# Designing a minibinder against a GreA/GreB family elongation factor

The target is a GreA/GreB family elongation factor from Clostridia, possibly a single domain of it.

Target sequence: MSTTYKFSKATFENLVKHLLDIEEGKNQLLNEYFPEPTDERRDFEKLFDDYVMKVDNLVRNASISEEQHDMFPFVTIGSRVEVEDAESKKSYEFRIVTPYESTVENGDISYLSPMGKSLLLKKAGEKTEVNAPGGIYCYKIKAIKHPQ

Starting binder: QEEIIIIAYALFRAIMRRLSNANDGGKPDDPDKDPYAFSKAKKKFIKKLLKIFLKLLREVMKEEKQ

In silico complex, binder last:
């Protein structure tokens, strides 16, 4: 028996649109932010391909349900992610955004950033280490929310 | 009914990927004619396909009555 992911109609439509937006914008984004054939570009290309594959599998295994108890199985672009700093035990909420959006609000992080990249595709309960310019940070993912 | 939606989604994805990888068909080779213009047309066509898929999804969900 395969796993079935229950989504509202609105969420299902948004996932399909999201997948199209990501795939259609891939080359423009890579050429704008990673114009040279660096290891960083290759890492993002692989993350992008893995992301697309996982979201595609999510849609293919979706069931559209009148009773809406959406629970995303992993962090996607657009997710609000509640994390706990493993050292301080403080909680933070991040929203994963595209690099084209303003980051003037606290907690908006691009999926191209070290933090956003490390959270993408992670599941609730997982820990992740972020190698950011300020050092290595360890967070535990407490909750994943996605706007309806 | 949900199988119909998933099959339609798979078809939409297959078309989208084929269009994303397709070479230009026999357009005149004028260097000032923007090959990017063809890419813009592909993007608009893909958006149309998305709209059609979303309309189909809405119709199928209503016919399912559940």
């Amino acid at each position: 028996m395969s796993t079935t992911y229950k989504f509202s109609k609105a969420t299902f439509e948004n996932l399909v649109k999201h997948l199209l937006d990501i795939e259609e914008g891939k080359n423009q984004l890579l050429n704008e932010y990673f114009p040279e054939p660096t290891d960083e570009r290759r890492d993002f290309e692989k993350l992008f391909d893995d992301y697309v594959m996982k979201v595609d599998n999510l849609v293919r295994n979706a069931s559209i349900s009148e009773e809406q108890h959406d629970m995303f199985p992993f962090v996607t672009i657009g997710s609000r992610v509640e994390v706990e700093d493993a050292e301080s035990k403080k909680s933070y909420e991040f929203r994963i955004v595209t690099p084209y959006e303003s980051t003037v609000e606290n907690g908006d992080i691009s999926y191209l950033s070290p933090m956003g990249k490390s959270l993408l595709l992670k599941k609730a309960g997982e820990k992740t280490e972020v190698n950011a310019p300020g050092g290595i940070y360890c967070y535990k993912i407490k909750a994943i929310k996605h706007p309806q | 009914q949900e199988e119909i939606i998933i099959i339609a989604y798979a078809l939409f994805r297959a078309i989208m990927r084929r269009l994303s990888n397709a070479n230009d068909g026999g357009k005149p080779d004028d260097p000032d004619k923007d090959p990017y213009a063809f890419s813009k047309a592909k993007k608009k066509f893909i958006k149309k396909l998305l709209k059609i898929f979303l309309k189909l999804l809405r119709e199928v969900m209503k016919e399912e009555k559940q």

Every structure and binding outcome here is a computed prediction, with no laboratory measurement behind it.

## F53V + L54F

The starting design, our first incumbent, has no reliably modelled position on the target. What happens if, in its second helix, Phe53 shrinks to valine and Leu54 grows to phenylalanine?

Prediction: Computed binding goes down, and the starting design stays. Neither version docks convincingly, so contacts cannot explain the difference.

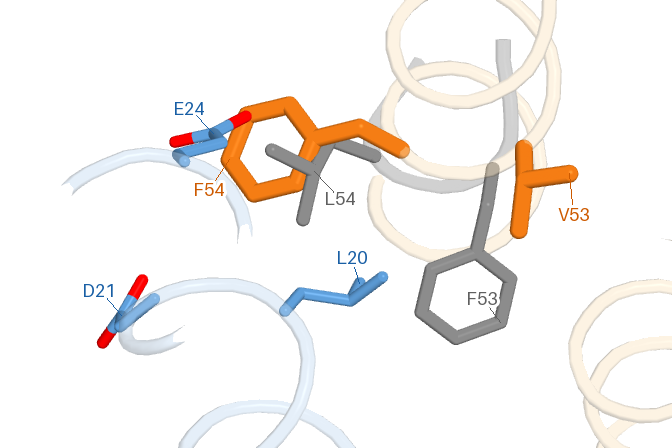
F53V + L54F near target Leu20, Asp21 and Glu24, with the old binder laid onto the new pose, old side chains gray, new ones orange and target residues blue. Each close-up shows one of several predicted models, with close polar atoms joined by dashes; only those that persist from model to model count as bonds in the text.

## E2H

Glu2, at the start of the binder's first helix, has no established partner. Does replacing its negative charge with a histidine ring matter?

Prediction: The modelled interaction gets far stronger, and this variant becomes the incumbent. The binder now settles into a defined position, with His2 grazing target Ser63 and Ile64. Such light contact hardly explains so large a gain; removing a charge near nonpolar Ile64 may contribute.

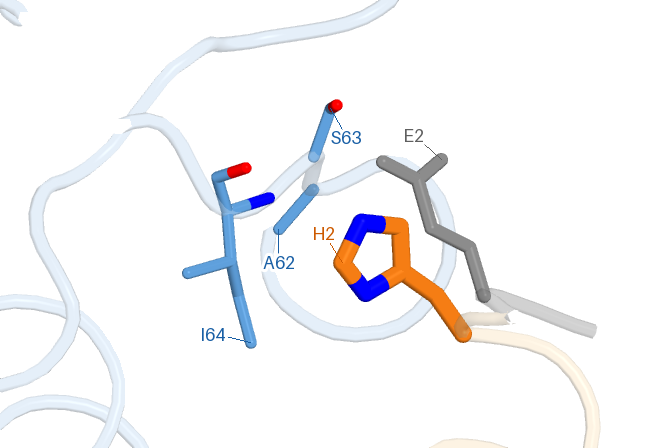
E2H beside target Ala62, Ser63 and Ile64.

## F53M + R58A

In the incumbent's second helix, Phe53 rests on target Leu20, and Arg58 forms a salt bridge with target Glu13. How do methionine and alanine fare in their places?

Prediction: This is a much poorer predicted binder, with no dependable placement. Alanine cannot pair with a charge and methionine is more flexible than a ring, so either edit could be responsible.

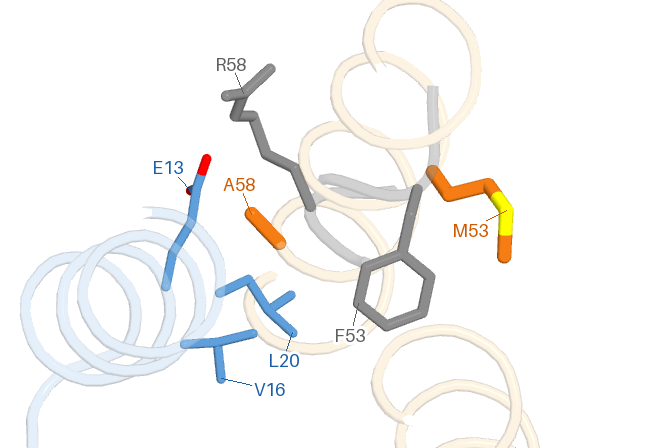
F53M + R58A laid onto the incumbent's pose, near target Glu13, Val16 and Leu20.

## Y9E + L57F

Binder Tyr9, in the first helix, lies against target Val16, Leu19 and Val59 and hydrogen-bonds to Asp56. From the second helix, binder Leu57 also meets Val16. What follows from glutamate at 9 and phenylalanine at 57?

Prediction: Computed binding drops sharply, and the docking becomes uncertain. Glutamate would bring a negative charge beside Asp56 and a nonpolar patch, a plausible cause, though the larger residue at 57 might also crowd the interface.

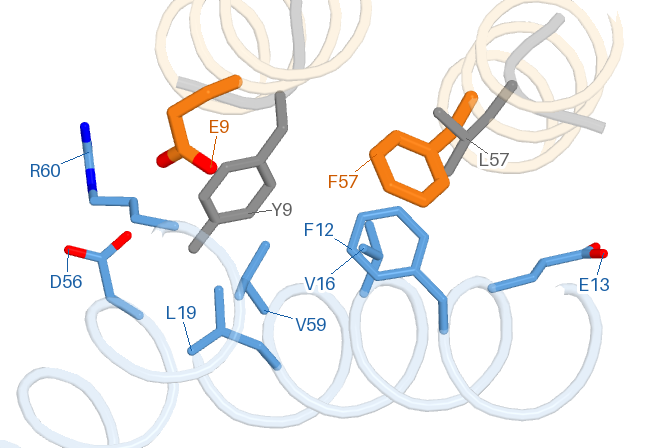
Y9E + L57F laid onto the incumbent's pose, with target Val16, Leu19, Asp56 and Val59.

## I6L + L57A

Ile6, in the binder's first helix, nestles against target Phe12, Val59 and Arg60. What if it becomes its isomer leucine, while binder Leu57, on target Val16, is trimmed to alanine?

Prediction: The variant is expected to be a far weaker binder, and no clear complex emerges. Leucine branches differently and alanine probably leaves a gap, but their effects cannot be separated.

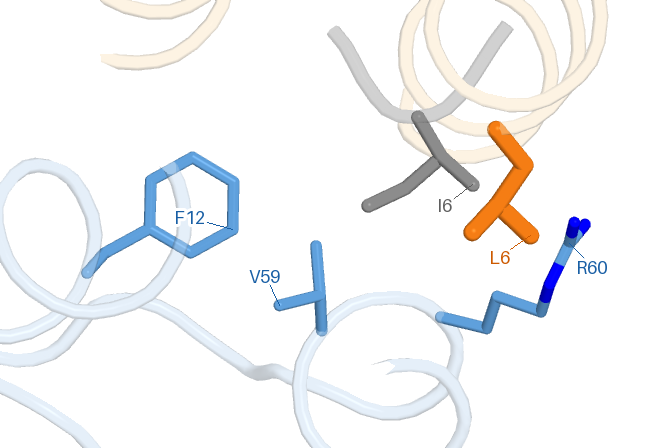
I6L with target Phe12, Val59 and Arg60.

## R13Q + M61N

The binder's first-helix Arg13 touches target Leu20 and forms salt bridges with Glu23 and Asp56, though close to positive Arg60. Its second-helix Met61 lies against target Lys9, Phe12, Glu13 and Ile64. How do the neutral amides glutamine and asparagine compare?

Prediction: The modelled interaction gets much weaker, leaving no trustworthy contacts. Glutamine gives up the charge and asparagine the long nonpolar reach, and both losses may matter.

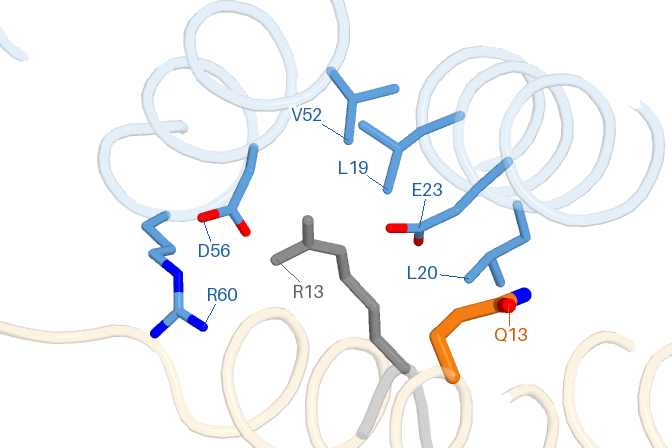
R13Q laid onto the incumbent's pose, near target Leu20, Glu23, Asp56 and Arg60.

## Y9F

Phenylalanine keeps the ring that binder Tyr9 sets against target Val16, Leu19 and Val59, without the hydroxyl that can hydrogen-bond to Asp56. How much difference does one oxygen make?

Prediction: Computed binding goes down steeply, and the binder loses its defined position. This lone edit points to the hydroxyl. Its bond to Asp56 probably anchors the ring and satisfies a carboxylate that the interface partly shields from water.

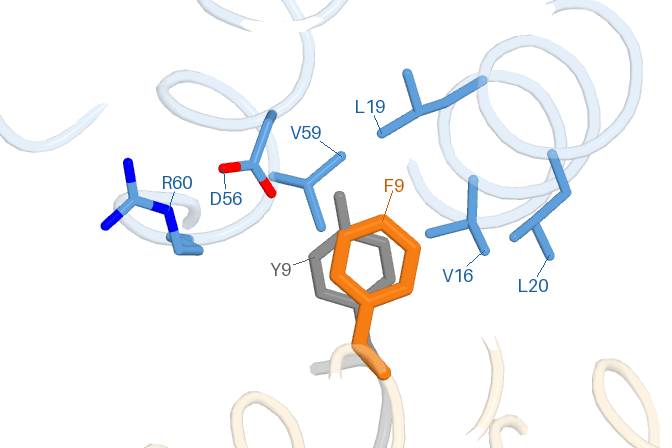
Y9F among target Val16, Leu19, Asp56 and Val59.

## A8N + F45L + M61L + K65D

Binder Ala8, in the first helix, and Phe45, in the second, make no lasting target contact. Met61 sits against target Lys9, Phe12, Glu13 and Ile64, and binder Lys65 touches that same Lys9 despite their like charges. What comes of asparagine at 8, leucine at 45 and 61, and aspartate at 65?

Prediction: The result is a far poorer predicted binder that cannot be placed reliably. Any attraction between Asp65 and target Lys9 appears insufficient. Branched leucine may fit less well than methionine, but four simultaneous edits leave the cause open.

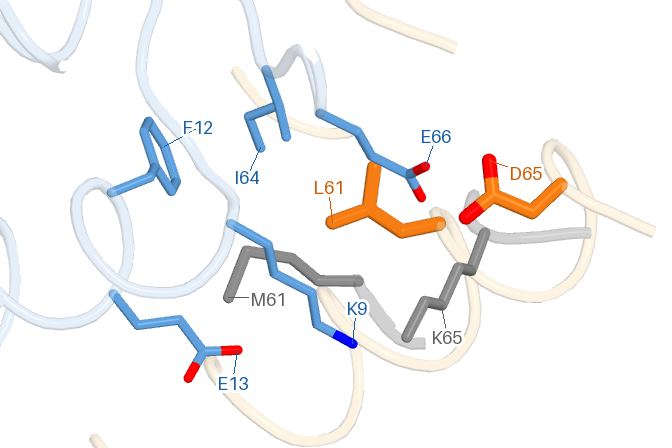
M61L + K65D near target Lys9, Phe12, Glu13 and Ile64.

## R13I

Binder Arg13 meets both nonpolar Leu20 and acidic Glu23 and Asp56 on the target. What does a purely nonpolar isoleucine do there?

Prediction: The modelled interaction weakens greatly, and no settled arrangement remains. With the edit isolated, arginine itself evidently matters, probably because it carries a positive charge far enough to reach those acids. Neither isoleucine nor the earlier glutamine can do that.

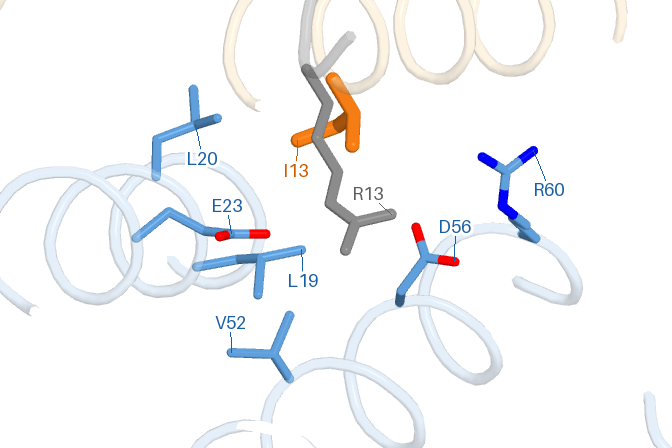
R13I with target Leu20, Glu23 and Asp56.

## I6R + R58M

Binder Ile6 contacts target Phe12, Val59 and Arg60, while binder Arg58 pairs with target Glu13. What if position 6 takes an arginine and position 58 a methionine?

Prediction: Computed binding falls a long way, with no credible docking. The new arginine would face nonpolar residues and a like charge, and methionine cannot form the salt bridge. Either could account for the fall.

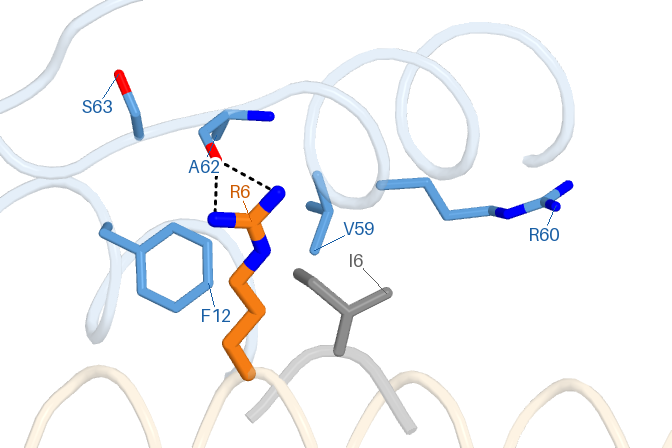
I6R near target Phe12, Val59 and Arg60.

## H2N + R17A + L56T + K65D

In the binder's first helix, His2 brushes target Ser63 and Ile64, and Arg17 forms a salt bridge with target Glu23. In its second, Leu56 has no regular partner and Lys65 touches target Lys9. How do asparagine, alanine, threonine and aspartate fare, respectively?

Prediction: A much weaker binder is expected, and its position is unresolved. Losing the ring at 2 or the charge at 17 could explain this, but no edit is tested alone.

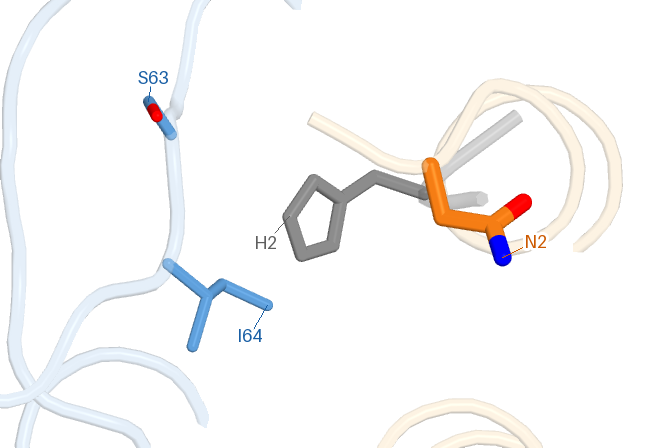
H2N beside target Ser63 and Ile64.

## I6A + L54K

Binder Ile6 covers target Phe12, Val59 and Arg60, and second-helix Leu54 leans on target Lys17. What is the effect of alanine at 6 with lysine at 54?

Prediction: The modelled interaction becomes far weaker and loses its defined geometry. Alanine removes nonpolar bulk, while lysine may repel Lys17. Each replacement of Ile6 so far accompanies a large loss, though always alongside another edit.

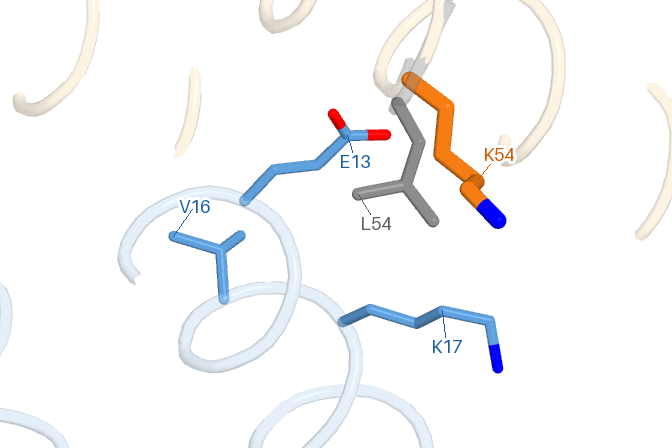
L54K laid onto the incumbent's pose, near target Glu13, Val16 and Lys17.

## H2F + K43R

Binder His2 makes light contact with target Ser63 and Ile64, and second-helix Lys43 hydrogen-bonds to target Gln28. What happens with phenylalanine at 2 and arginine at 43?

Prediction: Computed binding goes up, and both edits join E2H's background as the new incumbent, with phenylalanine displacing the histidine. Phe2 packs against target Phe12, Ala62 and Ile64, a nonpolar patch that plausibly suits its ring. Arg43 keeps the bond to Gln28 and adds a salt bridge with target Glu24, which binder Lys47 now touches too. Either edit, or both, may supply the gain.

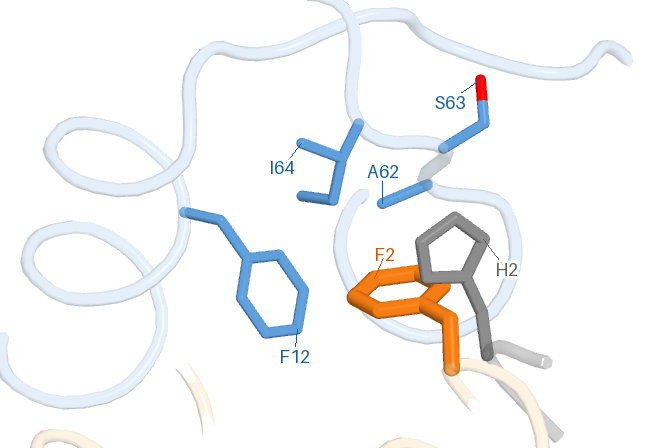
H2F with target Phe12, Ala62, Ser63 and Ile64.

## F12H + L56T

The binder's own Phe12, in the first helix, rests on target Leu20, while its Leu56 has no persistent contact. How does the new incumbent respond to histidine at 12 and threonine at 56?

Prediction: It becomes a much poorer predicted binder, without a convincing bound position. Polar histidine may cover Leu20 less well, and threonine, which favors helices less than leucine does, may unsettle the second helix.

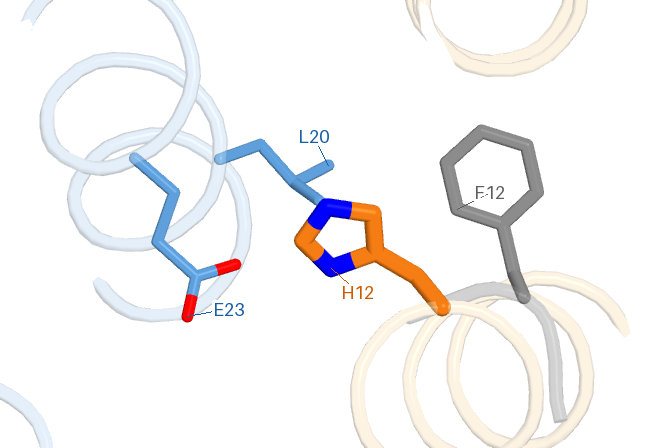
F12H near target Leu20 and Glu23.

## S20R + D24A + P28K + L50N

Binder Ser20, in the first helix, and Asp24 and Pro28, in the loop, have no steady partners on the target. Second-helix Leu50 touches target Leu20. What if they become arginine, alanine, lysine and asparagine, in that order?

Prediction: The modelled interaction gets stronger, and all four edits are carried forward. Arg20 forms a salt bridge with target Glu23, and Asn50 stays against Leu20 while hydrogen-bonding to target Glu24. The edited loop residues still lack partners.

Nearby contacts shift as well. Binder Tyr9 gains target Arg60, binder Leu54 gains target Val16, and binder Ile6 loses target Val59. Binder Arg13 now packs against target Leu19 instead of Leu20 and Asp56, while keeping its salt bridges. Better pairing with the target's acids is a likely reason for the gain, though no single edit can be credited.

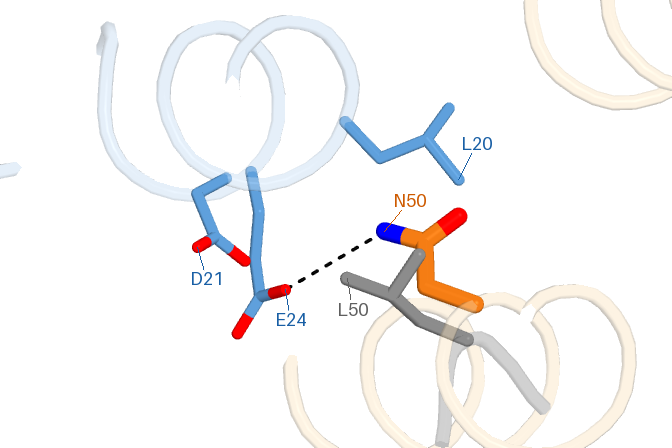
L50N with target Leu20, Asp21 and Glu24.

## D34K

Asp34 lies in the binder's loop, without sustained target contact. What does reversing its charge with lysine do?

Prediction: Computed binding is essentially unchanged, so the incumbent keeps Asp34. Lys34 just grazes target Pro37, and binder Ile6 regains target Val59, apparently adding too little to matter.

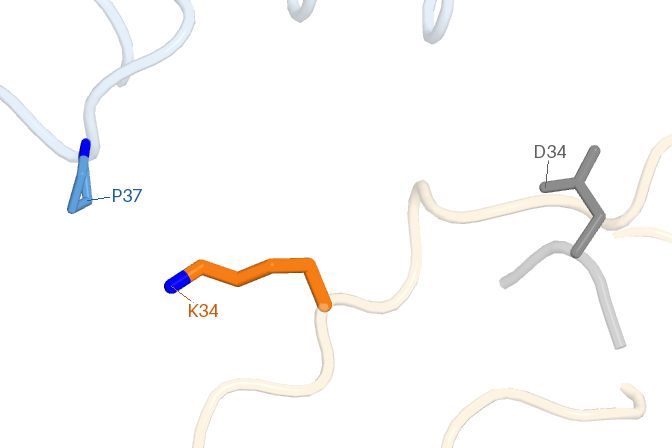
D34K near target Pro37, with the old binder laid onto the new pose.

## F2Y + Y9M + R13M + F53P

Binder Phe2 lies on target Phe12 and the strand from Ala62 to Ile64. Binder Tyr9 hydrogen-bonds to target Asp56, Arg13 pairs with target Glu23 and Asp56, and Phe53 skims target Val16 and Leu20. What results from tyrosine at 2, methionine at 9 and 13, and proline at 53?

Prediction: This variant is expected to be a far weaker binder, with no reliable docking. The methionines remove polar groups that the single edits at 9 and 13 suggest are important, and proline may also break the second helix.

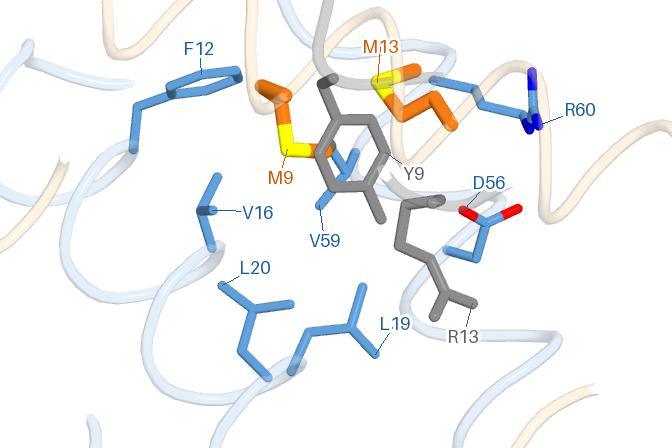
Y9M + R13M among target Val16, Leu19, Leu20, Asp56, Val59 and Arg60.

## The final design and what the target wants

The best design carries E2F + S20R + D24A + P28K + K43R + L50N. It is a far better predicted binder than the start, with a confidently modelled interface.

Final binder: QFEIIIIAYALFRAIMRRLRNANAGGKKDDPDKDPYAFSKAKRKFIKKLNKIFLKLLREVMKEEKQ

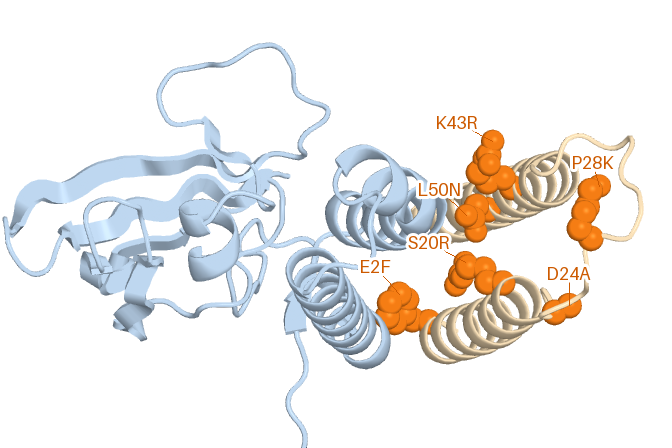
The whole final complex, with the target pale blue, the binder pale orange and side chains that differ from the start as orange spheres.

The predictions favor two binder helices that cover the target's nonpolar surface and pair with the acids beside it. Single edits give the firmest lessons. Position 9 favors tyrosine, with a ring for target Val16, Leu19 and Val59 and a hydroxyl for Asp56. Position 13 favors arginine, reaching target Glu23 and Asp56. At position 2, histidine far outperforms glutamate, and phenylalanine, tested with another edit, fits more fully against target Phe12 and Ile64.

Combined edits give more tentative support to nonpolar Ile6, Phe12, Leu54, Leu57 and Met61 on the binder, which together cover target Phe12, Val16, Leu20 and Ile64. Facing target Glu23 and Glu24, the predictions favor positive or hydrogen-bonding side chains such as binder Arg20, Lys47 and Asn50. Arg43 is retained, but its earlier contacts do not appear in the final interface, and the edited loop positions offer little direct contact.

The predictions argue against removing the hydroxyl at binder position 9 or the arginine at 13, and against an acid at 2. Less certainly, they disfavor shrinking the nonpolar contact residues, making those at 6, 12, 54 or 61 polar, and putting proline inside a helix.